# Reshaping a nanobody against a viral OTU domain

The target is the OTU domain of the RNA replication protein of Citrus leprosis virus C.

Target sequence: LTVIQVPGDGNCLYYCFVKACLYRGISVCDLKSRLRDSPYFLEVAKLARDAGEDEFLDSLERDGVYGNKFTLILISKTFNVNICVHLKGGRELITHFISNKGSRFIHLQLEHSHYSLLVPC

Starting nanobody: ELQLVESGGGLVQAGGSLTVSCAASGFTISVVNMGWSRQAPGKERELVAYIKPDGSTHYEDTVKGRFTISRDNAKNTLYLQMNSLKPEDTAMYYCARENLRTPRFDYWGQGTQVTVSG

Folding the sequences together gives this model.
């Protein structure tokens, strides 16, 4: 797999999905808007609340706020894709969300707080 | 406020069994990855087991077949059943929760001591 670099700001998770060609020609702002309008938004917001965190909502509303696990869950459900997160240089904890339609796999690398997109060579 | 409170540690003879518990508050354990880490004297902390929201479990090779992680969602409590204990299992055992931004287990409680004597 080859690493595709994205800007190292608080939007890196979202840039990965823009770069993955889920939404050719759209911005991070457009992706966040689509996620806020997702039929799965309320369900995932409840999971984030049950997990005792509040960054999920902030990230969808405010520029530069890091996305998290619940952001990935919402993307997976909204776009029917499986997401695999690879921790660089360490033991991998893979976030894998299975769609009900044999969907595409998107591979991400996580180093510290930075997400990068991984693509086949 | 998020809290993890471990209990159930103690002294046990080699070959014996012990179950440690973790009471969680401030969040629902079934919606995040939860795990057990341990730290022996002079050693780095190591993750020994974890359980995902879907109930699937993962174990370090050194504890596979001997340790079982489980949870009781009604009590919001995580467990580690330890069988066939060895002196090298002696450690402080920490209930661990994943960091939601970086899926590492870097939030933990005060720990409970498990001491295995020969």
């Amino acid at each position: 797999l080859t690493v595709i670099q994205v800007p190292g700001d608080g939007n890196c998770l979202y840039y990965c999905f823009v770069k993955a060609c889920l939404y050719r020609g759209i911005s991070v702002c457009d992706l966040k808007s689509r996620l806020r309008d997702s039929p799965y938004f309320l369900e995932v917001a409840k999971l984030a609340r049950d997990a005792g965190e509040d960054e999920f909502l902030d990230s969808l509303e405010r520029d530069g706020v890091y996305g998290n696990k619940f952001t990935l869950i919402l993307i997976s459900k909204t776009f029917n894709v499986n997401i695999c997160v690879h921790l660089k240089g360490g033991r991998e904890l893979i976030t894998h969300f299975i769609s009900n339609k044999g969907s595409r796999f998107i591979h991400l690398q996580l180093e510290h707080s930075h997400y990068s997109l991984l693509v086949p060579c | 406020e998020l809290q993890l409170v471990e209990s159930g540690g103690g002294l046990v003879q080699a070959g014996g069994s012990l179950t440690v518990s973790c009471a969680a508050s401030g969040f629902t354990i079934s919606v995040v990855n939860m795990g057990w880490s341990r730290q022996a004297p002079g050693k780095e902390r190591e993750l020994v087991a974890y359980i995902k929201p879907d109930g699937s479990t993962h174990y370090e090779d050194t504890v596979k077949g001997r340790f079982t992680i489980s949870r009781d969602n009604a009590k919001n409590t995580l467990y580690l059943q330890m069988n066939s204990l060895k002196p090298e299992d002696t450690a402080m055992y920490y209930c661990a929760r994943e960091n939601l931004r970086t899926p590492r287990f870097d939030y933990w409680g005060q720990g409970t001591q498990v001491t295995v004597s020969g």

Numbering is sequential along each chain, and residues belong to the nanobody unless marked as the target's. CDR1 rests on a helix bearing target D50 and A51, while CDR2 meets target L93. CDR3 forms salt bridges with target E55 and K69 and covers a hydrophobic patch around target L87 and L110. All structures and outcomes here are model predictions, not experimental results.

## Variant 1

The G26→N/P53→Y variant may well bind as tightly as the starting design, according to prediction. N26 only grazes target G52, as glycine does. The larger Y53 lies against target K69, which proline scarcely reaches, but without evident benefit. Neither substitution is kept.

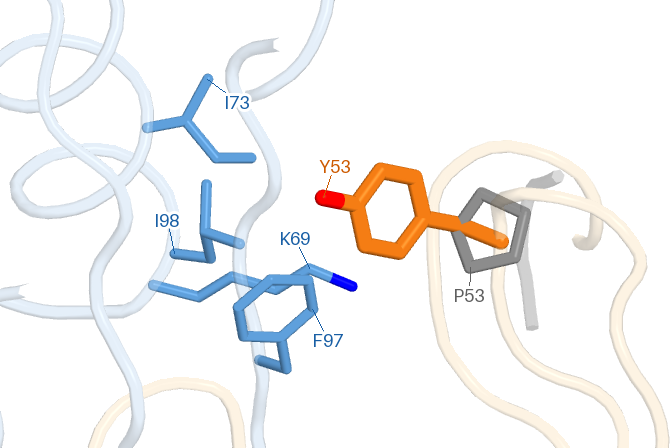
P53→Y near target K69, I73 and F97, with the old side chain gray, the new one orange and target residues blue. The close-ups each come from a single predicted structure, whose polar contacts are dashed; the text counts only contacts that most of the models share.

## Variant 2

For T28→K/K52→W, the predicted outcome is a binder on par with the current lead. K28 keeps threonine's backbone hydrogen bond to target D50 and adds a salt bridge, perhaps offset by the nearby positive charge of target K46. Position 52, previously free, now meets target H96. The lead is unchanged.

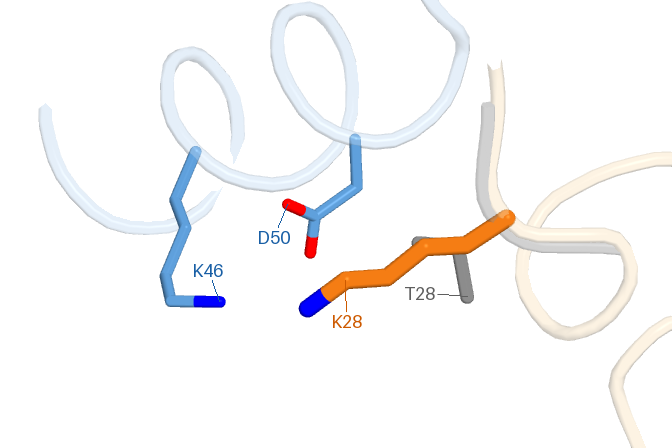
T28→K beside target K46 and D50.

## Variant 3

In the Y50→I/P53→D/R101→K/T102→S variant, predicted recognition of the target is intact. I50 still covers target L93, and K101 preserves the salt bridge to target E55, suggesting that either positive side chain serves. D53 pairs with target K69, while the smaller S102 loosens contact with target L110. Nothing is carried forward.

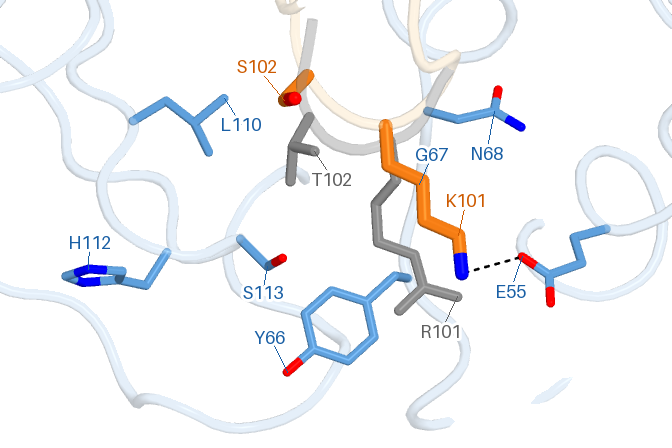
R101→K/T102→S near target E55, Y66 and L110.

## Variant 4

The N33→Y/P103→F variant is predicted to bind more tightly and becomes the current lead. Where proline reaches only target L87 and L110, F103 also meets target K69, L72, V85 and H96. Y33 merely brushes the surface, so better filling of the hydrophobic patch is the likelier explanation, although neither substitution is tested alone.

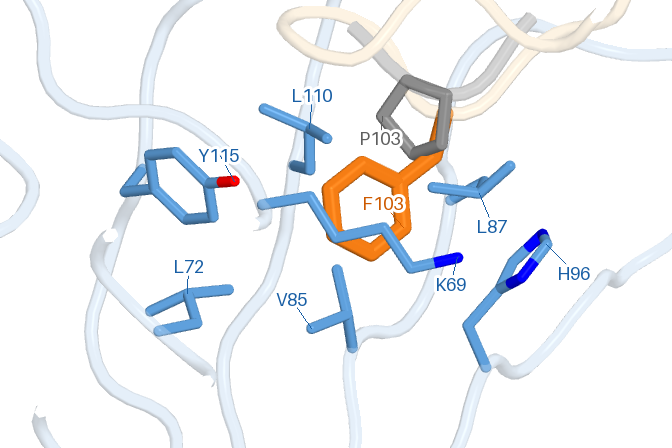
P103→F among target K69, L72, V85, L87, H96 and L110.

## Variant 5

For G26→T/Y33→Q/T102→S/R104→Q, computed binding is about level with the current lead. The first three positions touch the target only lightly before and after. Q104 gives up arginine's hydrogen bond to the backbone of target K88, which appears dispensable. The lead stands.

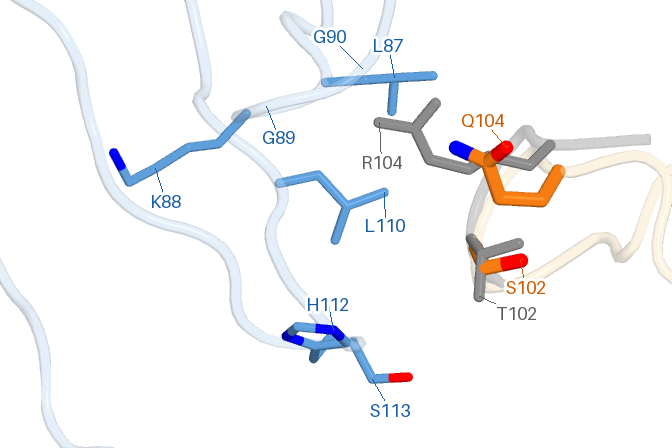
R104→Q/T102→S near target L87, K88 and L110.

## Variant 6

In the S56→T/F103→L variant, predicted recognition is slightly better, and both substitutions are kept. Position 56 has no steady contact either way. L103 retains target K69, V85 and L110 but touches fewer residues than phenylalanine. Leucine may fit more comfortably, though the contacts alone do not explain the gain.

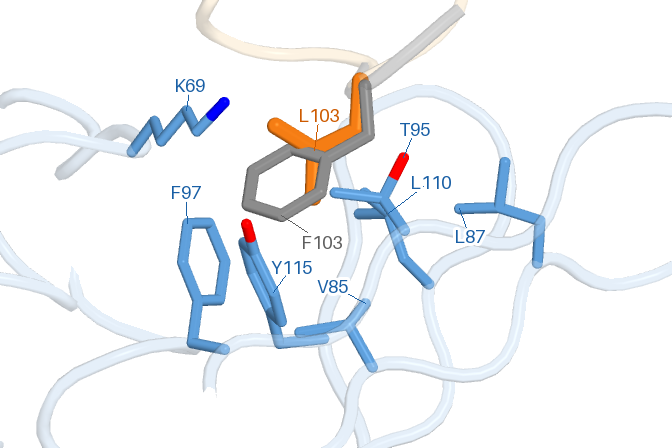
F103→L among target K69, V85 and L110.

## Variant 7

The T56→S/H58→Y/T102→I/L103→F variant is expected to bind less tightly than the current lead and is dropped. It reverses both preceding substitutions, and I102 loses threonine's packing against target H112. Y58 stays clear of the target. A salt bridge from E44 to target R91 also disappears, so the cost may be shared.

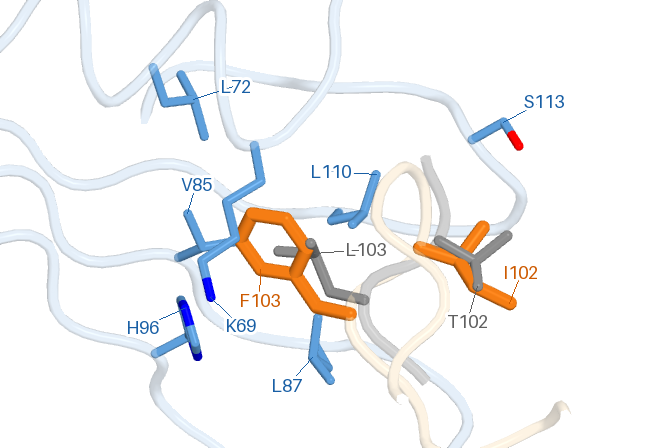
L103→F/T102→I near target V85, L87, L110 and S113.

## Variant 8

For R97→V/L100→I, the prediction is a far looser binder, which is discarded. In the lead, R97 hydrogen-bonds to the backbone of target A51, and L100 nestles among target E53, N68, K69 and F70. Valine cannot supply that bond, and isoleucine branches closer to the backbone. Either could matter, but the variant cannot be placed reliably, so its contacts are unknown.

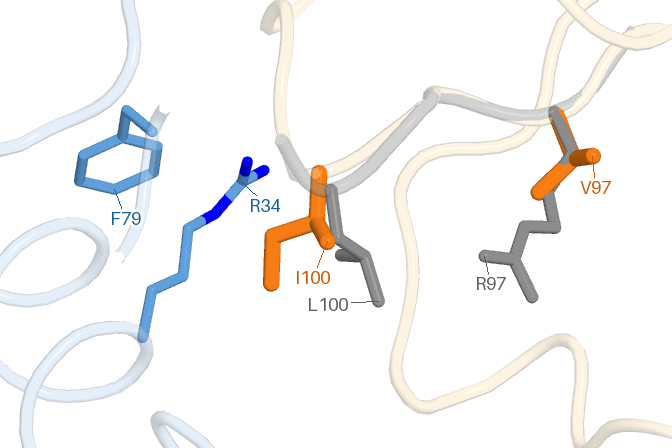
L100→I/R97→V with target R34 and F79, the previous binder superimposed on the new pose.

## Variant 9

In the T28→R/R97→Y/R101→N/L103→W variant, predicted recognition is far poorer, and the lead stands. R28 keeps the contacts with target D50, but Y97 loses the bond to target A51, and neutral N101 loses the salt bridge to target E55. W103 packs widely and hydrogen-bonds to target Y115, yet either fails to compensate or is itself too bulky.

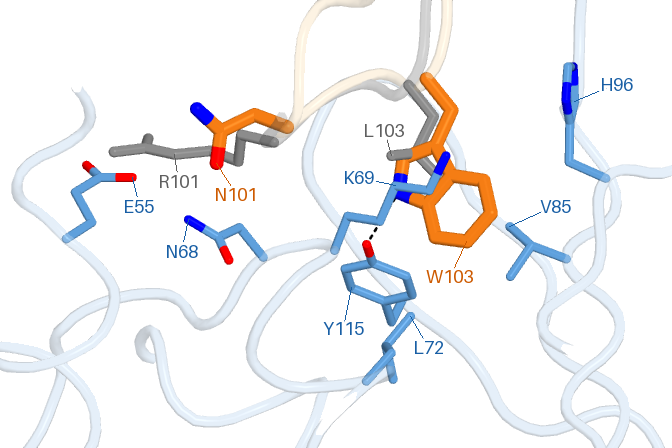
L103→W/R101→N near target E55, V85, H96 and Y115.

## Variant 10

As modelled, the T28→K/T57→L/H58→G/D106→Q variant may well bind slightly more tightly, and it becomes the current lead. K28 adds a salt bridge to target D50, while the other three positions make no steady contact. Elsewhere, Y33 and Y50 gain packing against target I94 and L93, and R104 pairs with target E92. Since K28 also appears in the neutral variant 2, it cannot simply take the credit.

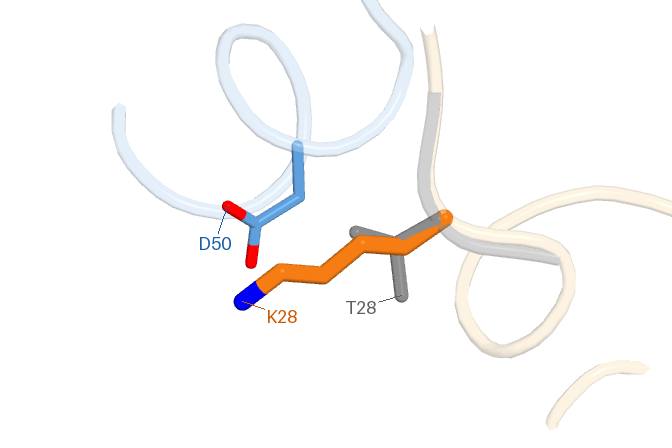
T28→K beside target D50.

## Variant 11

For G26→L/V31→L, predicted affinity is on par with the current lead. L26 still only skims target G52. The longer L31 reaches target L47, but packing elsewhere against target A51 and L93 is lost, possibly cancelling the gain. Neither substitution is kept.

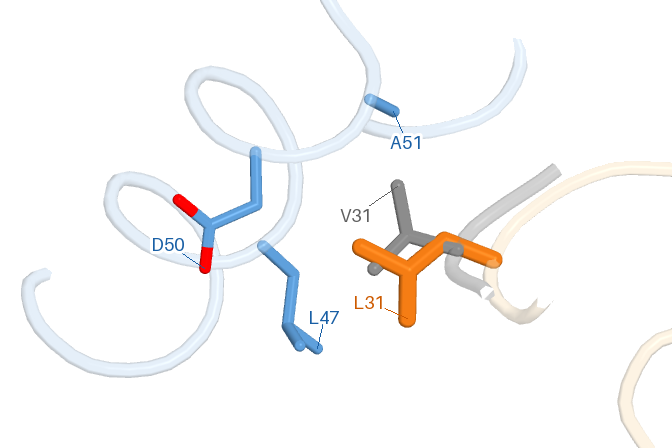
V31→L beside target L47, D50 and A51.

## Variant 12

In the K52→F/Y59→L variant, computed recognition is essentially unchanged. F52 turns a glancing contact with target I94 into hydrophobic packing, while L59 loses a faint contact with target L93. R97 gains a salt bridge to target E53 as R104 loses its own to target E92. The lead stays.

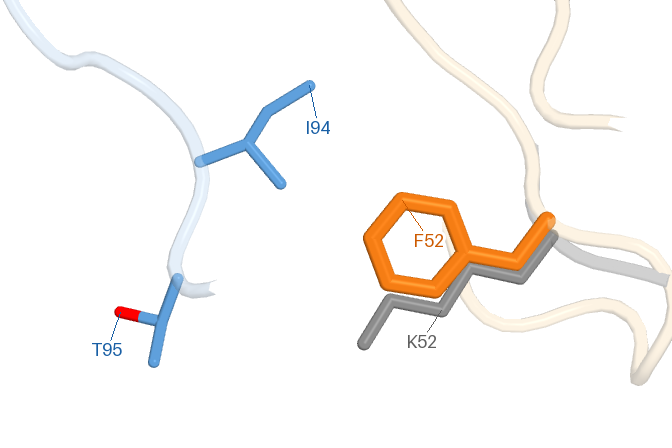
K52→F beside target I94 and T95.

## Variant 13

The Y33→M/R104→V variant is expected to bind about as tightly as the current lead and is not adopted. M33 keeps tyrosine's contact with target I94 but not target K69. V104 sheds arginine's hydrogen bonds to target K88 and G89 and its salt bridge to target E92. These loop contacts seem to contribute little, perhaps because water competes for them.

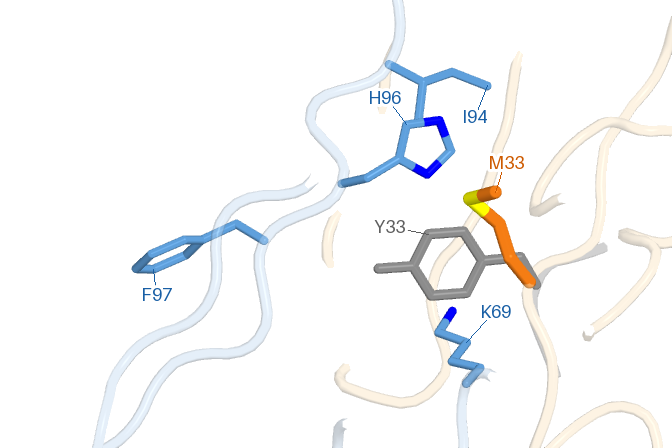
Y33→M near target K69, I94 and H96.

## Variant 14

For Y33→D/N99→D/R101→P/R104→L, the predicted outcome is a slightly looser binder, which is set aside. D33 gains a salt bridge to target K69, D99 remains free, and L104 loses arginine's polar contacts. P101 forfeits the pairing with target E55. Its rigid ring may also distort CDR3, since L100 loses its backbone hydrogen bond to target K69.

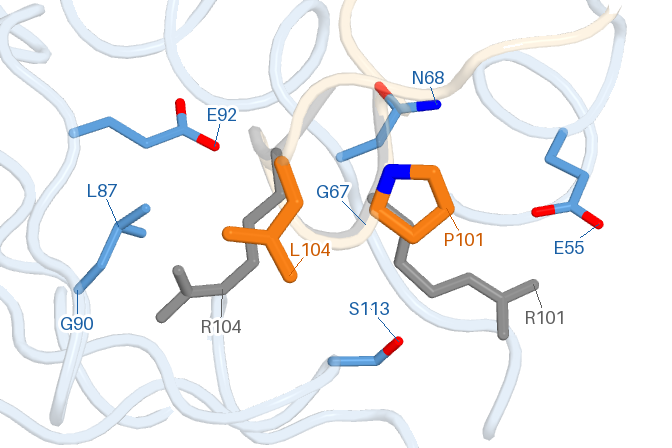
R101→P/R104→L near target E55, N68, L87 and E92.

## Variant 15

In the L100→F/T102→G variant, predicted recognition is poorer, so neither substitution is kept. F100 retains the backbone bond to target K69 but trades packing there for target A51. G102 loses threonine's close contact with target H112. An ill-fitting ring, a more flexible loop or both could be responsible.

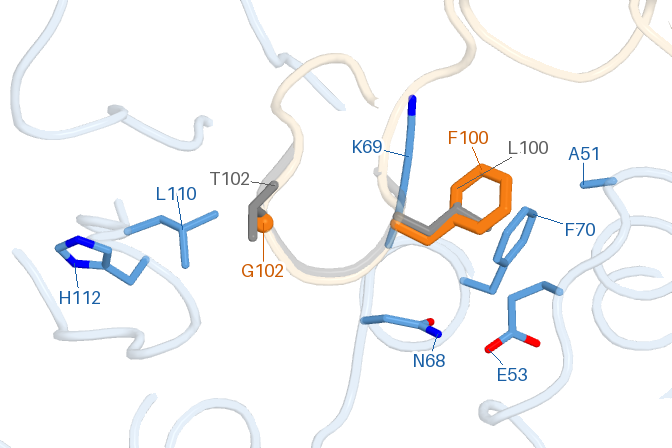
L100→F/T102→G near target A51, K69, F70 and H112.

## Variant 16

The F27→R/V31→Y/R97→W/L100→Y variant is predicted to bind far less tightly and is discarded. R27 adds contact with target G52, and Y31 and Y100 add hydrogen bonds to target D50 and A51. However, W97 loses arginine's bond to target A51, and K28 loses its backbone bond and packing with target D50. The added bulk may disturb how the nanobody sits on the helix.

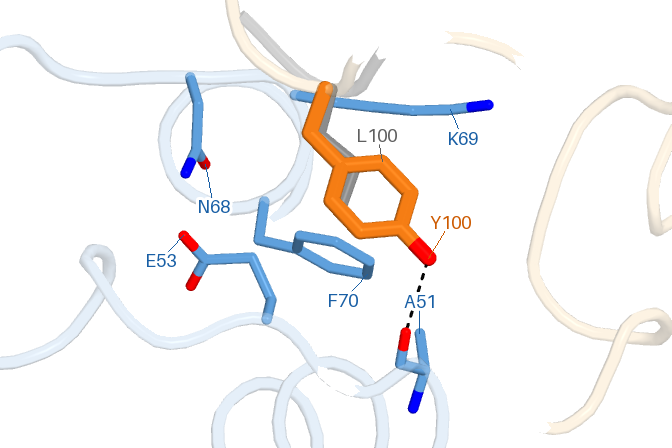
L100→Y among target A51, E53, N68, K69 and F70.

## Variant 17

For K28→Y/L103→V, the computed outcome is a slightly looser binder, and the lead stands. Y28 keeps the backbone bond to target D50 but cannot form the salt bridge. The shorter V103 still meets target H96 and L110 but no longer packs against target K69 or V85, suggesting an underfilled patch.

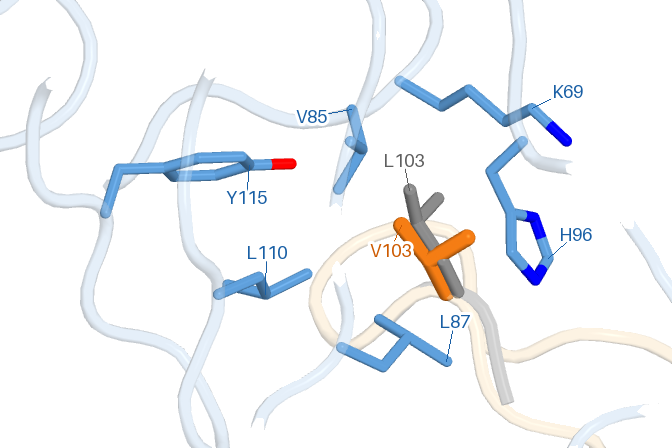
L103→V among target K69, V85, H96 and L110.

## What the target wants

The best design is variant 10, which carries T28→K/N33→Y/S56→T/T57→L/H58→G/P103→L/D106→Q and is predicted to bind far better than the start, with a confidently modelled interface.

Final nanobody: ELQLVESGGGLVQAGGSLTVSCAASGFKISVVYMGWSRQAPGKERELVAYIKPDGTLGYEDTVKGRFTISRDNAKNTLYLQMNSLKPEDTAMYYCARENLRTLRFQYWGQGTQVTVSG

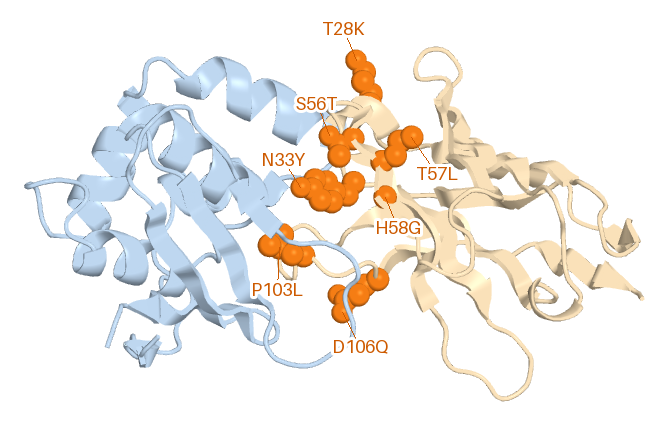
The final complex, with the target pale blue, the nanobody pale orange and side chains that differ from the start as orange spheres.

The predictions favor an interface carried by CDR3. It has arginine at 97 for the backbone of target A51, leucine at 100 against target K69 and F70, and a positive side chain at 101 for target E55. At 103, leucine appears to suit the hydrophobic patch, with phenylalanine close behind. E98 pairs with target K69 but is never varied. In CDR1, lysine at 28 complements target D50, though its own contribution is uncertain. Positions 26, 33, 52, 53 and 104 tolerate varied side chains.

Because substitutions come in groups, the warnings are inferences. The predictions most disfavor replacing R97, a change shared by every large loss. They also argue against replacing L100, removing the charge at 101, putting isoleucine or glycine in place of threonine or serine at 102, and using proline, valine or tryptophan at 103.